# Changing a minibinder against a Vulcanisaeta THUMP domain-containing protein

The target was a THUMP domain-containing protein from Vulcanisaeta, possibly a single domain of it.

Target sequence: MSIERAMDILRKYPLCNHCLGRLFARLGTGLDNEERGRAIKDYLLMRIHERILNEGLSDELLNDIKALAMSGHEPSIKFLSNMGINVSPVKCYVCGDNIFTRLNEWADNIANSLRSLGIEFRSFRLGSKVPLDILSRELSITTEFNVSSAESIKREINRELGKRVSAILGVPFNREEPDVEVVIDINTGSVETQVMPIYILARYRKVHRLVNGEGR

Starting binder: RMYRYKVQVKSDDDELEFEFETPNVLSKDEMRKVGQEILDDFIEEVLKRIEDEDDFEIFFMLKMKRIR

Folding the sequences together gives this model.
């Protein structure tokens, strides 16, 4: 899917940089989603400005800059303000601006909950419960615009929180065999922790055979 | 405050389930150490009962988790 399709999406749905960036997660391997979303909006504004310089201002081009500004793109807001047009951004259609603005707060709460276990651990796994309406709104966009390779919002939340909690505690997250698990409810902010169960397997055989001179 | 753990130990023909409490939360390493001791005792008892049998193969499994 072309980056130009981002303008089509933004015309219908105001998206924060995180939520826009996830739709194009295959592009710009070194960028995180917030950086990618911002870069896309910067590119779109520059393309629109180039068209204005070549063709003159039209209602279509003006409405596209307004859509960028509505999504919270500060350069677009300033561009319109210099023309005497004031646009107030609206909340992100997917996350409502209520998730990525709270990552540090939640990471502190999660780290405190894990410390309160009162035990040493060498790794943790982090998961989240994301409200169904948020997941549904994300699915609606990916279905409408045929975005088959978007990164899920849950995966971004888990990664961004895992990084922050890992930095606070000094232990890695999401290892194959975690010592502890933590789950945060994005809607309530509640945190649940547990020490992972252990399993021990053993096999005993009694056989009589000759193998390289060894027995039993 | 006491923390409660459930232990399940089984082989092909034998099964044992019980709970125990401890004043401190056990780390995964501590659970594994305690669990290995329990499993070793269970294995010894099972193997003693069948020591006179000819060829055999037996699988053992222990699961331990905190329940309170």
């Amino acid at each position: 899917m072309s980056i130009e399709r981002a303008m089509d999406i933004l015309r219908k749905y105001p998206l924060c940089n995180h939520c826009l960036g996830r739709l194009f997660a295959r592009l710009g391997t070194g960028l995180d989603n917030e950086e990618r979303g911002r870069a896309i909006k910067d590119y779109l504004l520059m393309r629109i400005h180039e068209r204005i310089l070549n063709e003159g201002l039209s209602d279509e081009l003006l409405n596209d800059i307004k859509a960028l500004a509505m999504s919270g793109h500060e350069p677009s807001i300033k561009f319109l303000s210099n023309m005497g047009i004031n646009v107030s951004p609206v909340k992100c259609y997917v996350c409502g601006d209520n998730i990525f603005t709270r990552l540090n707060e939640w990471a502190d709460n999660i780290a405190n909950s894990l410390r309160s276990l009162g035990i040493e651990f060498r790794s943790f796994r982090l998961g989240s419960k994301v409200p169904l309406d948020i997941l549904s709104r994300e699915l609606s966009i990916t279905t409408e615009f045929n975005v088959s390779s978007a990164e899920s919002i849950k995966r971004e939340i888990n990664r961004e929180l895992g990084k922050r909690v890992s930095a606070i505690l000094g232990v890695p997250f999401n290892r194959e065999e975690p010592d502890v698990e933590v789950v945060i409810d994005i809607n309530t902010g509640s945190v649940e922790t547990q020490v992972m169960p252990i399993y021990i397997l053993a096999r005993y055989r009694k056989v009589h055979r000759l193998v390289n001179g060894e027995g039993r | 405050r006491m923390y409660r753990y459930k232990v399940q130990v089984k082989s092909d023909d034998d099964e044992l389930e019980f709970e125990f409490e401890t004043p401190n939360v056990l780390s995964k390493d501590e659970m594994r150490k305690v669990g290995q001791e329990i499993l070793d005792d269970f294995i010894e008892e099972v193997l003693k009962r069948i020591e006179d049998e000819d060829d055999f193969e037996i699988f053992f499994m222990l699961k331990m988790k905190r329940i309170r």

None of these binders was made or assayed; all structures and binding effects are predictions.

## 1. K28R, E57D, I58V

Predicted affinity was higher with K28R, E57D and I58V, and all three were carried forward. In the binder's helix, Lys28 had hydrogen-bonded to the backbone of target Pro178; Arg28 bonded to that of Met196 and added a salt bridge to Asp179. In the binder's third strand, Asp57 preserved the salt bridge to target Arg203, and Val58 the backbone pairing with Tyr204. Arginine's broad charged tip may have helped, but no change was isolated.

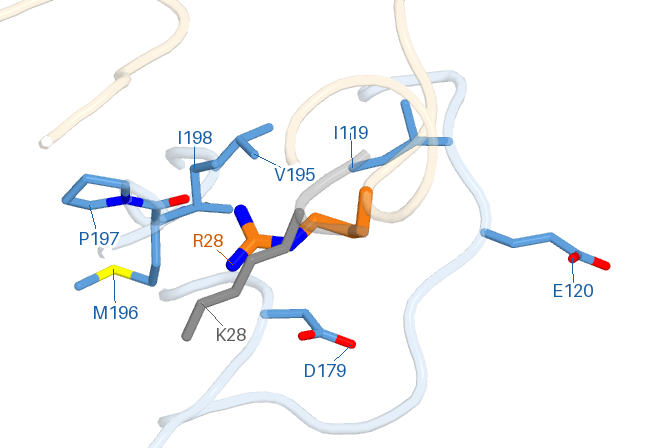
K28R, with the old side chain gray, the new one orange, and target residues including Asp179, Met196 and Ile198 blue. Each close-up shows one of several predicted models, with close polar atoms joined by dashes; the text follows the consensus of the predictions, so the two can differ.

## 2. I43K, V58I, L62I

The calculation disfavored I43K, V58I and L62I together. Binder Ile43 had rested against target Tyr204, whereas Lys43 found no lasting partner. Binder Ile58 and Ile62 kept their predecessors' contacts, though Phe60 stopped packing against target Ala202. Putting a charge in a hydrophobic contact was one plausible cause.

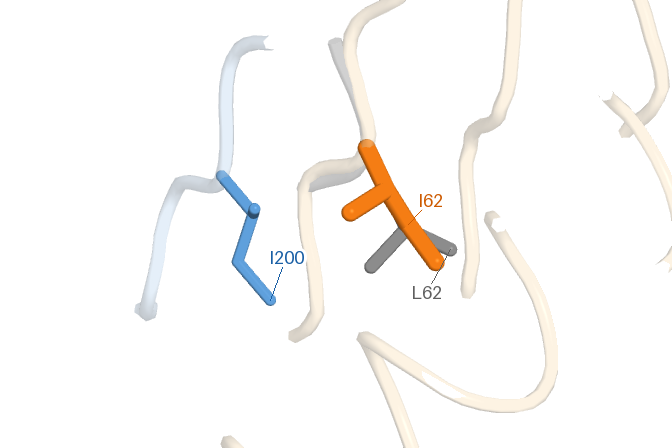
L62I beside target Ile200.

## 3. Y3K

Y3K left predicted binding essentially unchanged and was not kept. Neither side chain, in the binder's first strand, consistently reached the target. Elsewhere, binder Arg28 switched its salt bridge from target Asp179 to Glu177, with no net benefit.

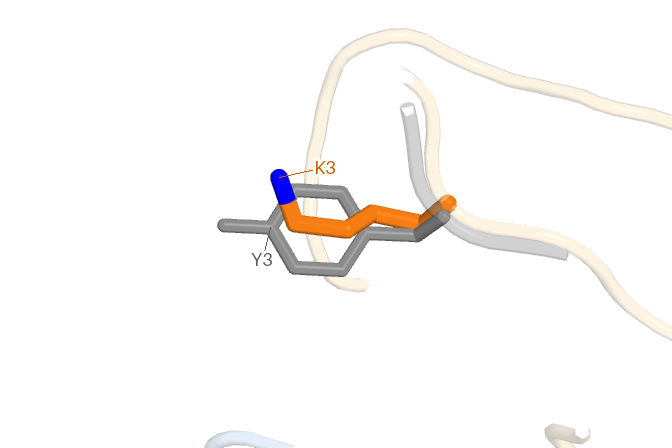
Y3K, with the old binder laid onto the new pose and no target residue close enough to draw.

## 4. L62R

With L62R, predicted affinity was far lower. Binder Leu62 had both paired with the backbone of target Ile200 and packed against it, but the arginine variant could not be placed reliably on the target. Forcing a charge into this nonpolar stretch probably disrupted the strand pairing.

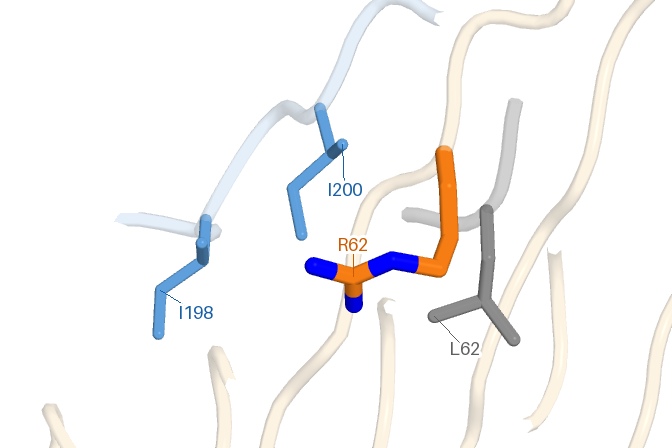
L62R with target Ile198 and Ile200.

## 5. L47R, F60W

The variant carrying L47R and F60W was predicted to bind more weakly. Binder Arg47 still lay against target Tyr204, as leucine had. Binder Trp60 held the backbone bond to target Ala202 but lost phenylalanine's packing against Ala202 and Tyr204. Either change, or their combination, could have been responsible.

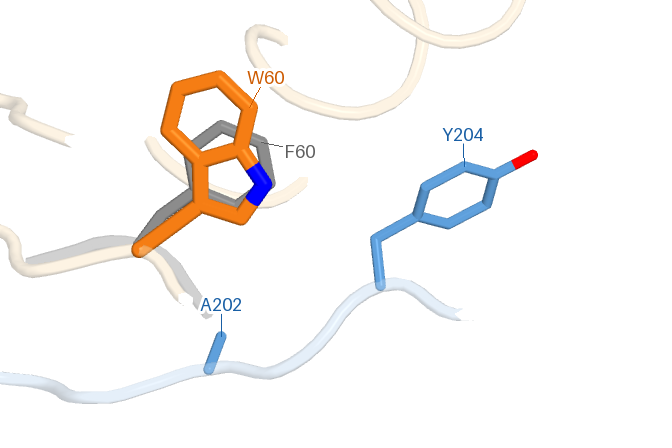
F60W beside target Ala202 and Tyr204.

## 6. F60Y

F60Y alone reduced predicted binding. Binder Tyr60 kept the backbone bond but no longer packed against target Ala202 or Tyr204, and the loop before the strand lost contacts with target Lys206 and His208. The added hydroxyl may have been poorly accommodated, although the contacts did not establish that.

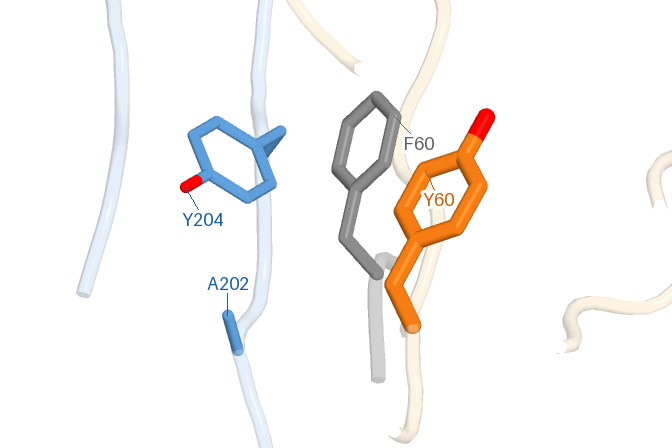
F60Y beside target Ala202 and Tyr204.

## 7. L39D, V58F

Predicted affinity fell with L39D and V58F. Leu39, in the binder's helix, had packed against target Ile200, which the short, charged aspartate only grazed. Binder Phe58 retained the backbone bond to target Tyr204 without adding packing. Both lost hydrophobic contact and extra bulk were possible causes.

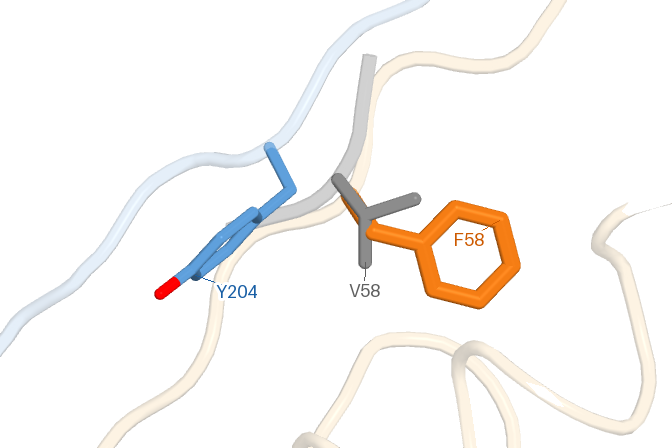
V58F next to target Tyr204.

## 8. M61F

M61F made little difference to predicted binding, so methionine stayed. Binder Met61 had spanned target Tyr199 and Leu201, while the more rigid phenylalanine reached only Tyr199. Binder Phe60 also lost its packing against target Ala202; new contacts from binder Arg28 may have compensated.

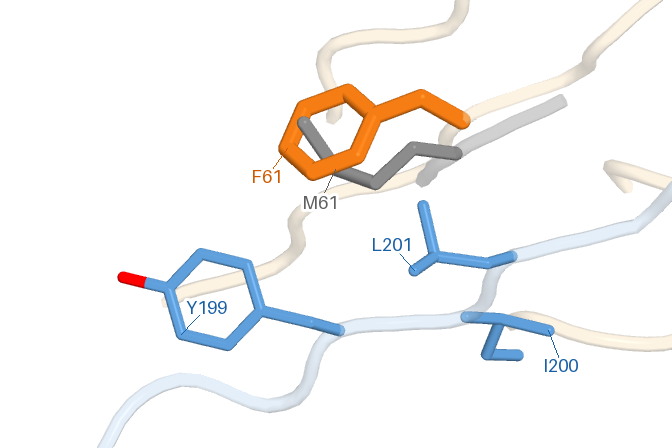
M61F with target Tyr199, Ile200 and Leu201.

## 9. D12P

The calculation was indifferent to D12P, which was dropped. This binder loop position had no persistent target contact with either residue. In another binder loop, backbone bonding to target Lys206 shifted from Glu51 and Glu53 to Asp52.

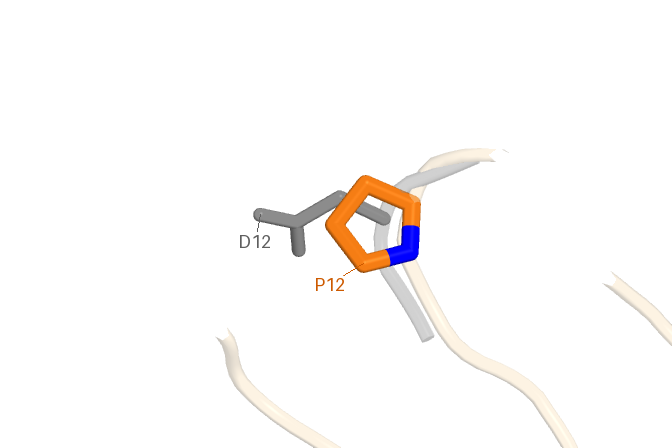
D12P, with no target residue near enough to draw.

## 10. V58W

V58W lowered predicted affinity. The backbone bond to target Tyr204 survived, but binder Asp55 lost its bond to the backbone of target His208, and Phe60 its packing against target Ala202. Every larger replacement for Val58 had come in a disfavored variant, suggesting limited room, though only this one isolated the position.

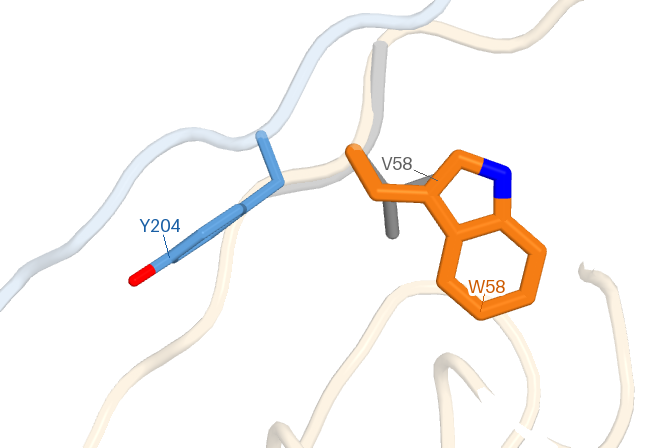
V58W next to target Tyr204.

## 11. F56Y, R66Q

Predicted binding improved with F56Y and R66Q, making this the best design so far. Binder Tyr56 reproduced phenylalanine's contacts with target Tyr204, Arg205 and Lys206. At the strand's other end, Gln66 packed against target Ile119, where arginine had contacted Leu117 and Val195. Binder Tyr3 gained a hydrogen bond to target Glu120, and Arg28 moved from target Asp179 to Glu177. The gain could not be assigned to either change alone.

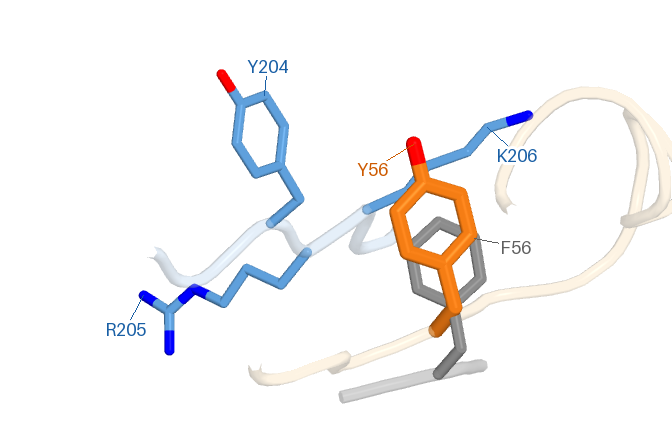
F56Y with target Tyr204, Arg205 and Lys206, the old binder laid onto the new pose.

## 12. R28Y

The R28Y variant was predicted to bind far more weakly than the best design so far. Binder Arg28 had formed a salt bridge with target Glu177 and hydrogen bonds to the backbones of Pro178, Met196 and Pro197. Tyrosine found some packing and backbone bonds, but both it and binder Arg32 lacked a salt bridge to Glu177. A neutral ring apparently could not replace a positive group that donates hydrogen bonds in several directions.

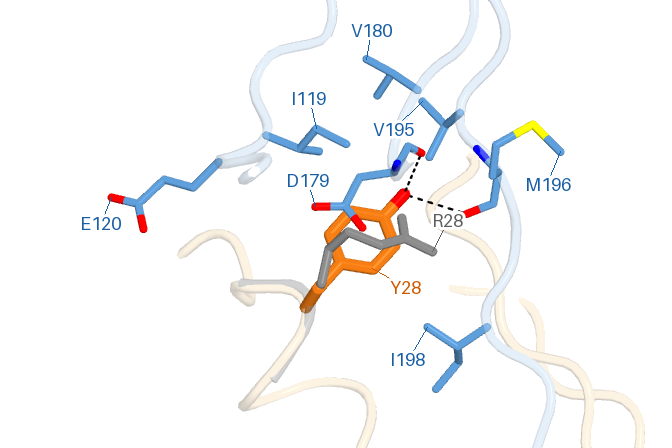
R28Y among target residues including Ile119, Asp179, Met196 and Ile198, the old binder laid onto the new pose.

## 13. F59Y

Predicted affinity stayed about level with F59Y, and it was not adopted. Binder Tyr59 kept the ring's packing against target Arg203 and added a hydrogen bond to it. Such a bond may gain little when water can satisfy both partners.

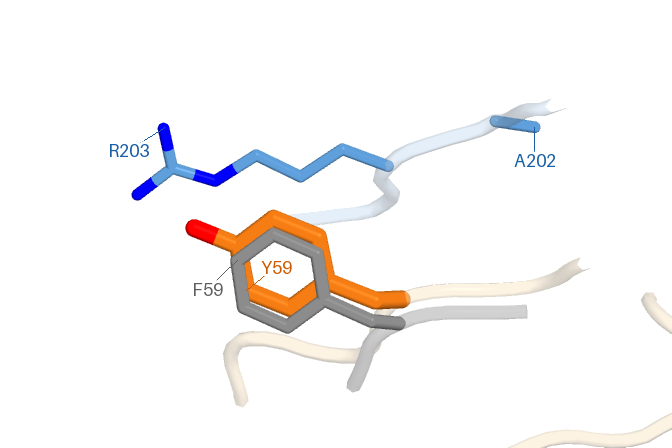
F59Y beside target Ala202 and Arg203.

## 14. I43L, D52T, R68K

Together, I43L, D52T and R68K left predicted binding unchanged, and none was retained. Binder Leu43 still packed against target Tyr204, and Lys68, like arginine, only brushed target Gly118 and Ile119. Binder Thr52 preserved the bond to target Lys206, which ran through the binder's backbone and so probably depended little on the side chain.

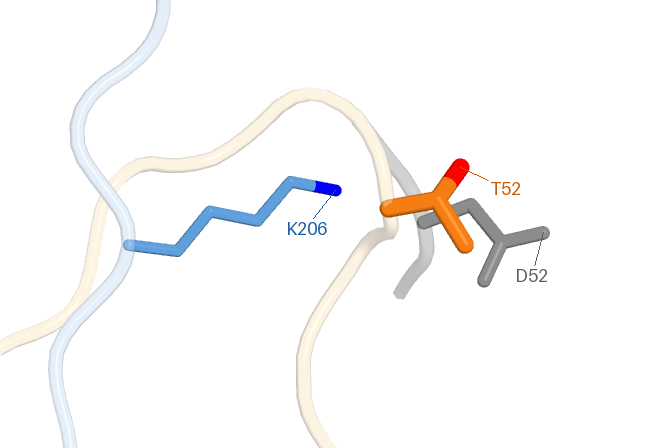
D52T near target Lys206.

## 15. F60W

On its own, F60W was neither favored nor disfavored by the calculation, so Phe60 stayed. Binder Trp60 again lost packing against target Ala202 and Tyr204, while binder Asp40 gained a hydrogen bond to Tyr204. That lost packing therefore could not by itself explain variants 5 and 6. L47R became the likelier culprit in variant 5, although the parent design had since changed.

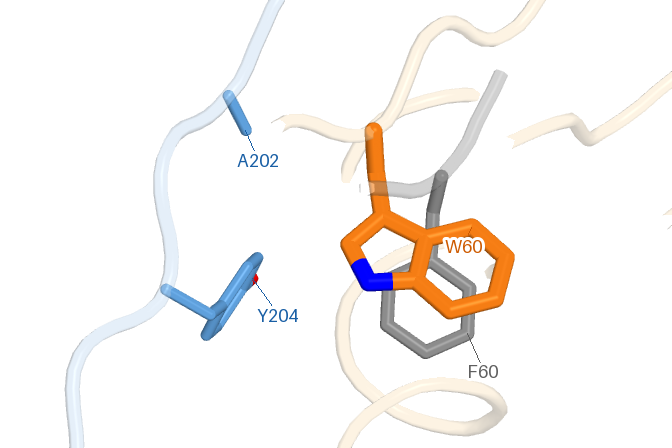
F60W with target Ala202 and Tyr204.

## 16. L62F, K63P, I67V

Combining L62F, K63P and I67V reduced predicted binding. Binder Phe62 still contacted target Ile200, but binder Gln36 and Leu39 no longer did, perhaps displaced by the ring. Binder Pro63 kept lysine's contact with target Tyr199 but lost Pro197, and proline generally suits strands poorly. Binder position 67 remained at the fringe of the interface. These effects could not be separated.

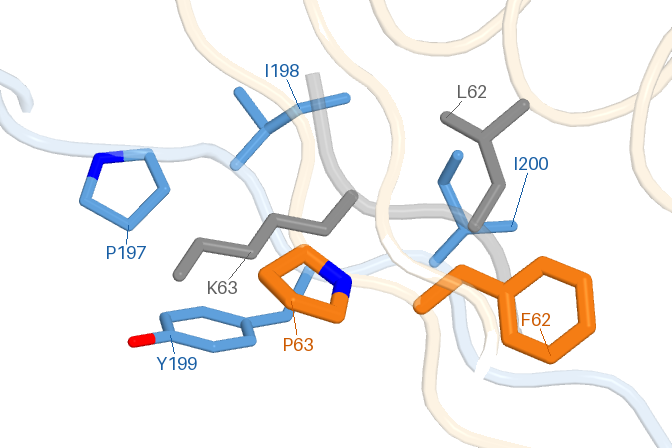
L62F and K63P along target Pro197, Ile198, Tyr199 and Ile200.

## 17. V25L

With V25L, the binder was predicted to bind more tightly, and the change was kept. Val25, in the loop before the binder's helix, had scarcely reached target Glu120 and Arg122. Leucine packed against both, and its backbone hydrogen-bonded to Arg122. Binder Tyr3 and Gln66 also gained contacts with target Glu120. The longer side chain seemed to close a gap at the interface's edge.

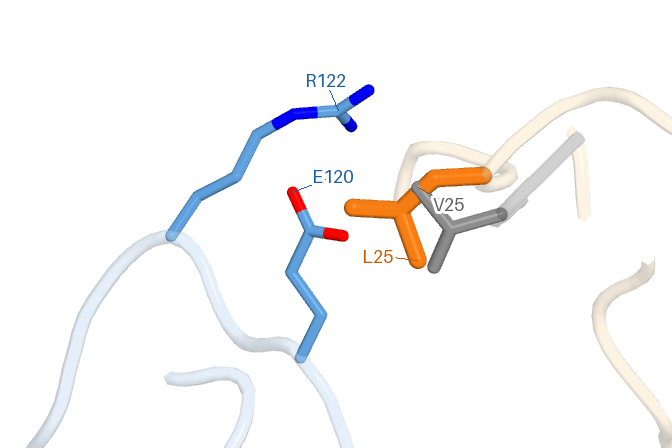
V25L beside target Glu120 and Arg122.

## The resulting design

Variant 17 was the best overall, carrying V25L, K28R, F56Y, E57D, I58V and R66Q. Its predicted affinity was far higher than the starting binder's, and its interface was modelled with confidence.

Final binder: RMYRYKVQVKSDDDELEFEFETPNLLSRDEMRKVGQEILDDFIEEVLKRIEDEDDYDVFFMLKMKQIR

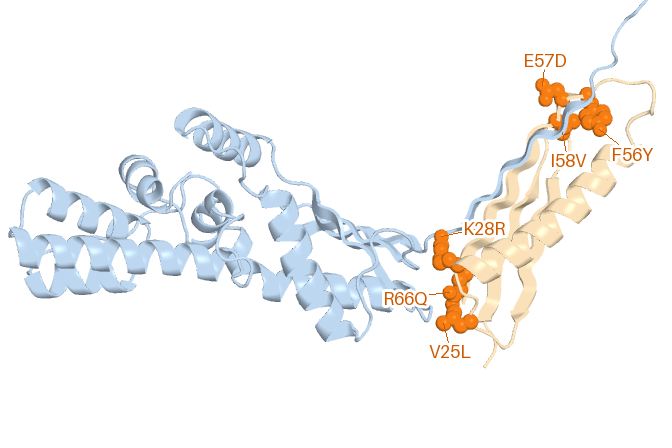
The final complex, with the target pale blue, the binder pale orange and side chains that differ from the start as orange spheres.

## What this target wants from a binder

The predictions favored a binder strand pairing its backbone, at positions 56, 58, 60, 62 and 64, with target Lys206, Tyr204, Ala202, Ile200 and Ile198, respectively. The preferred binder side chains were aromatic at 56, a compact valine at 58, phenylalanine at 60 (tryptophan was tolerated on its own) and leucine at 62. Hydrophobic helix residues at binder positions 31, 39, 43 and 47 covered target Ile198, Ile200 and Tyr204.

Around that core, the calculation favored binder Arg28, facing target Glu177 and nearby backbone carbonyls, and binder Leu25, reaching target Glu120 and Arg122. An acidic residue at binder position 57 paired with target Arg203. Binder Tyr56 and Gln66 were favored as a pair.

The changes most clearly to avoid, judging by predicted binding, were arginine at 62 and tyrosine at 28, followed by tryptophan at 58 and tyrosine at 60. Charges on the helix's hydrophobic face and proline in the pairing strand also looked unfavorable, though they were only tried alongside other changes.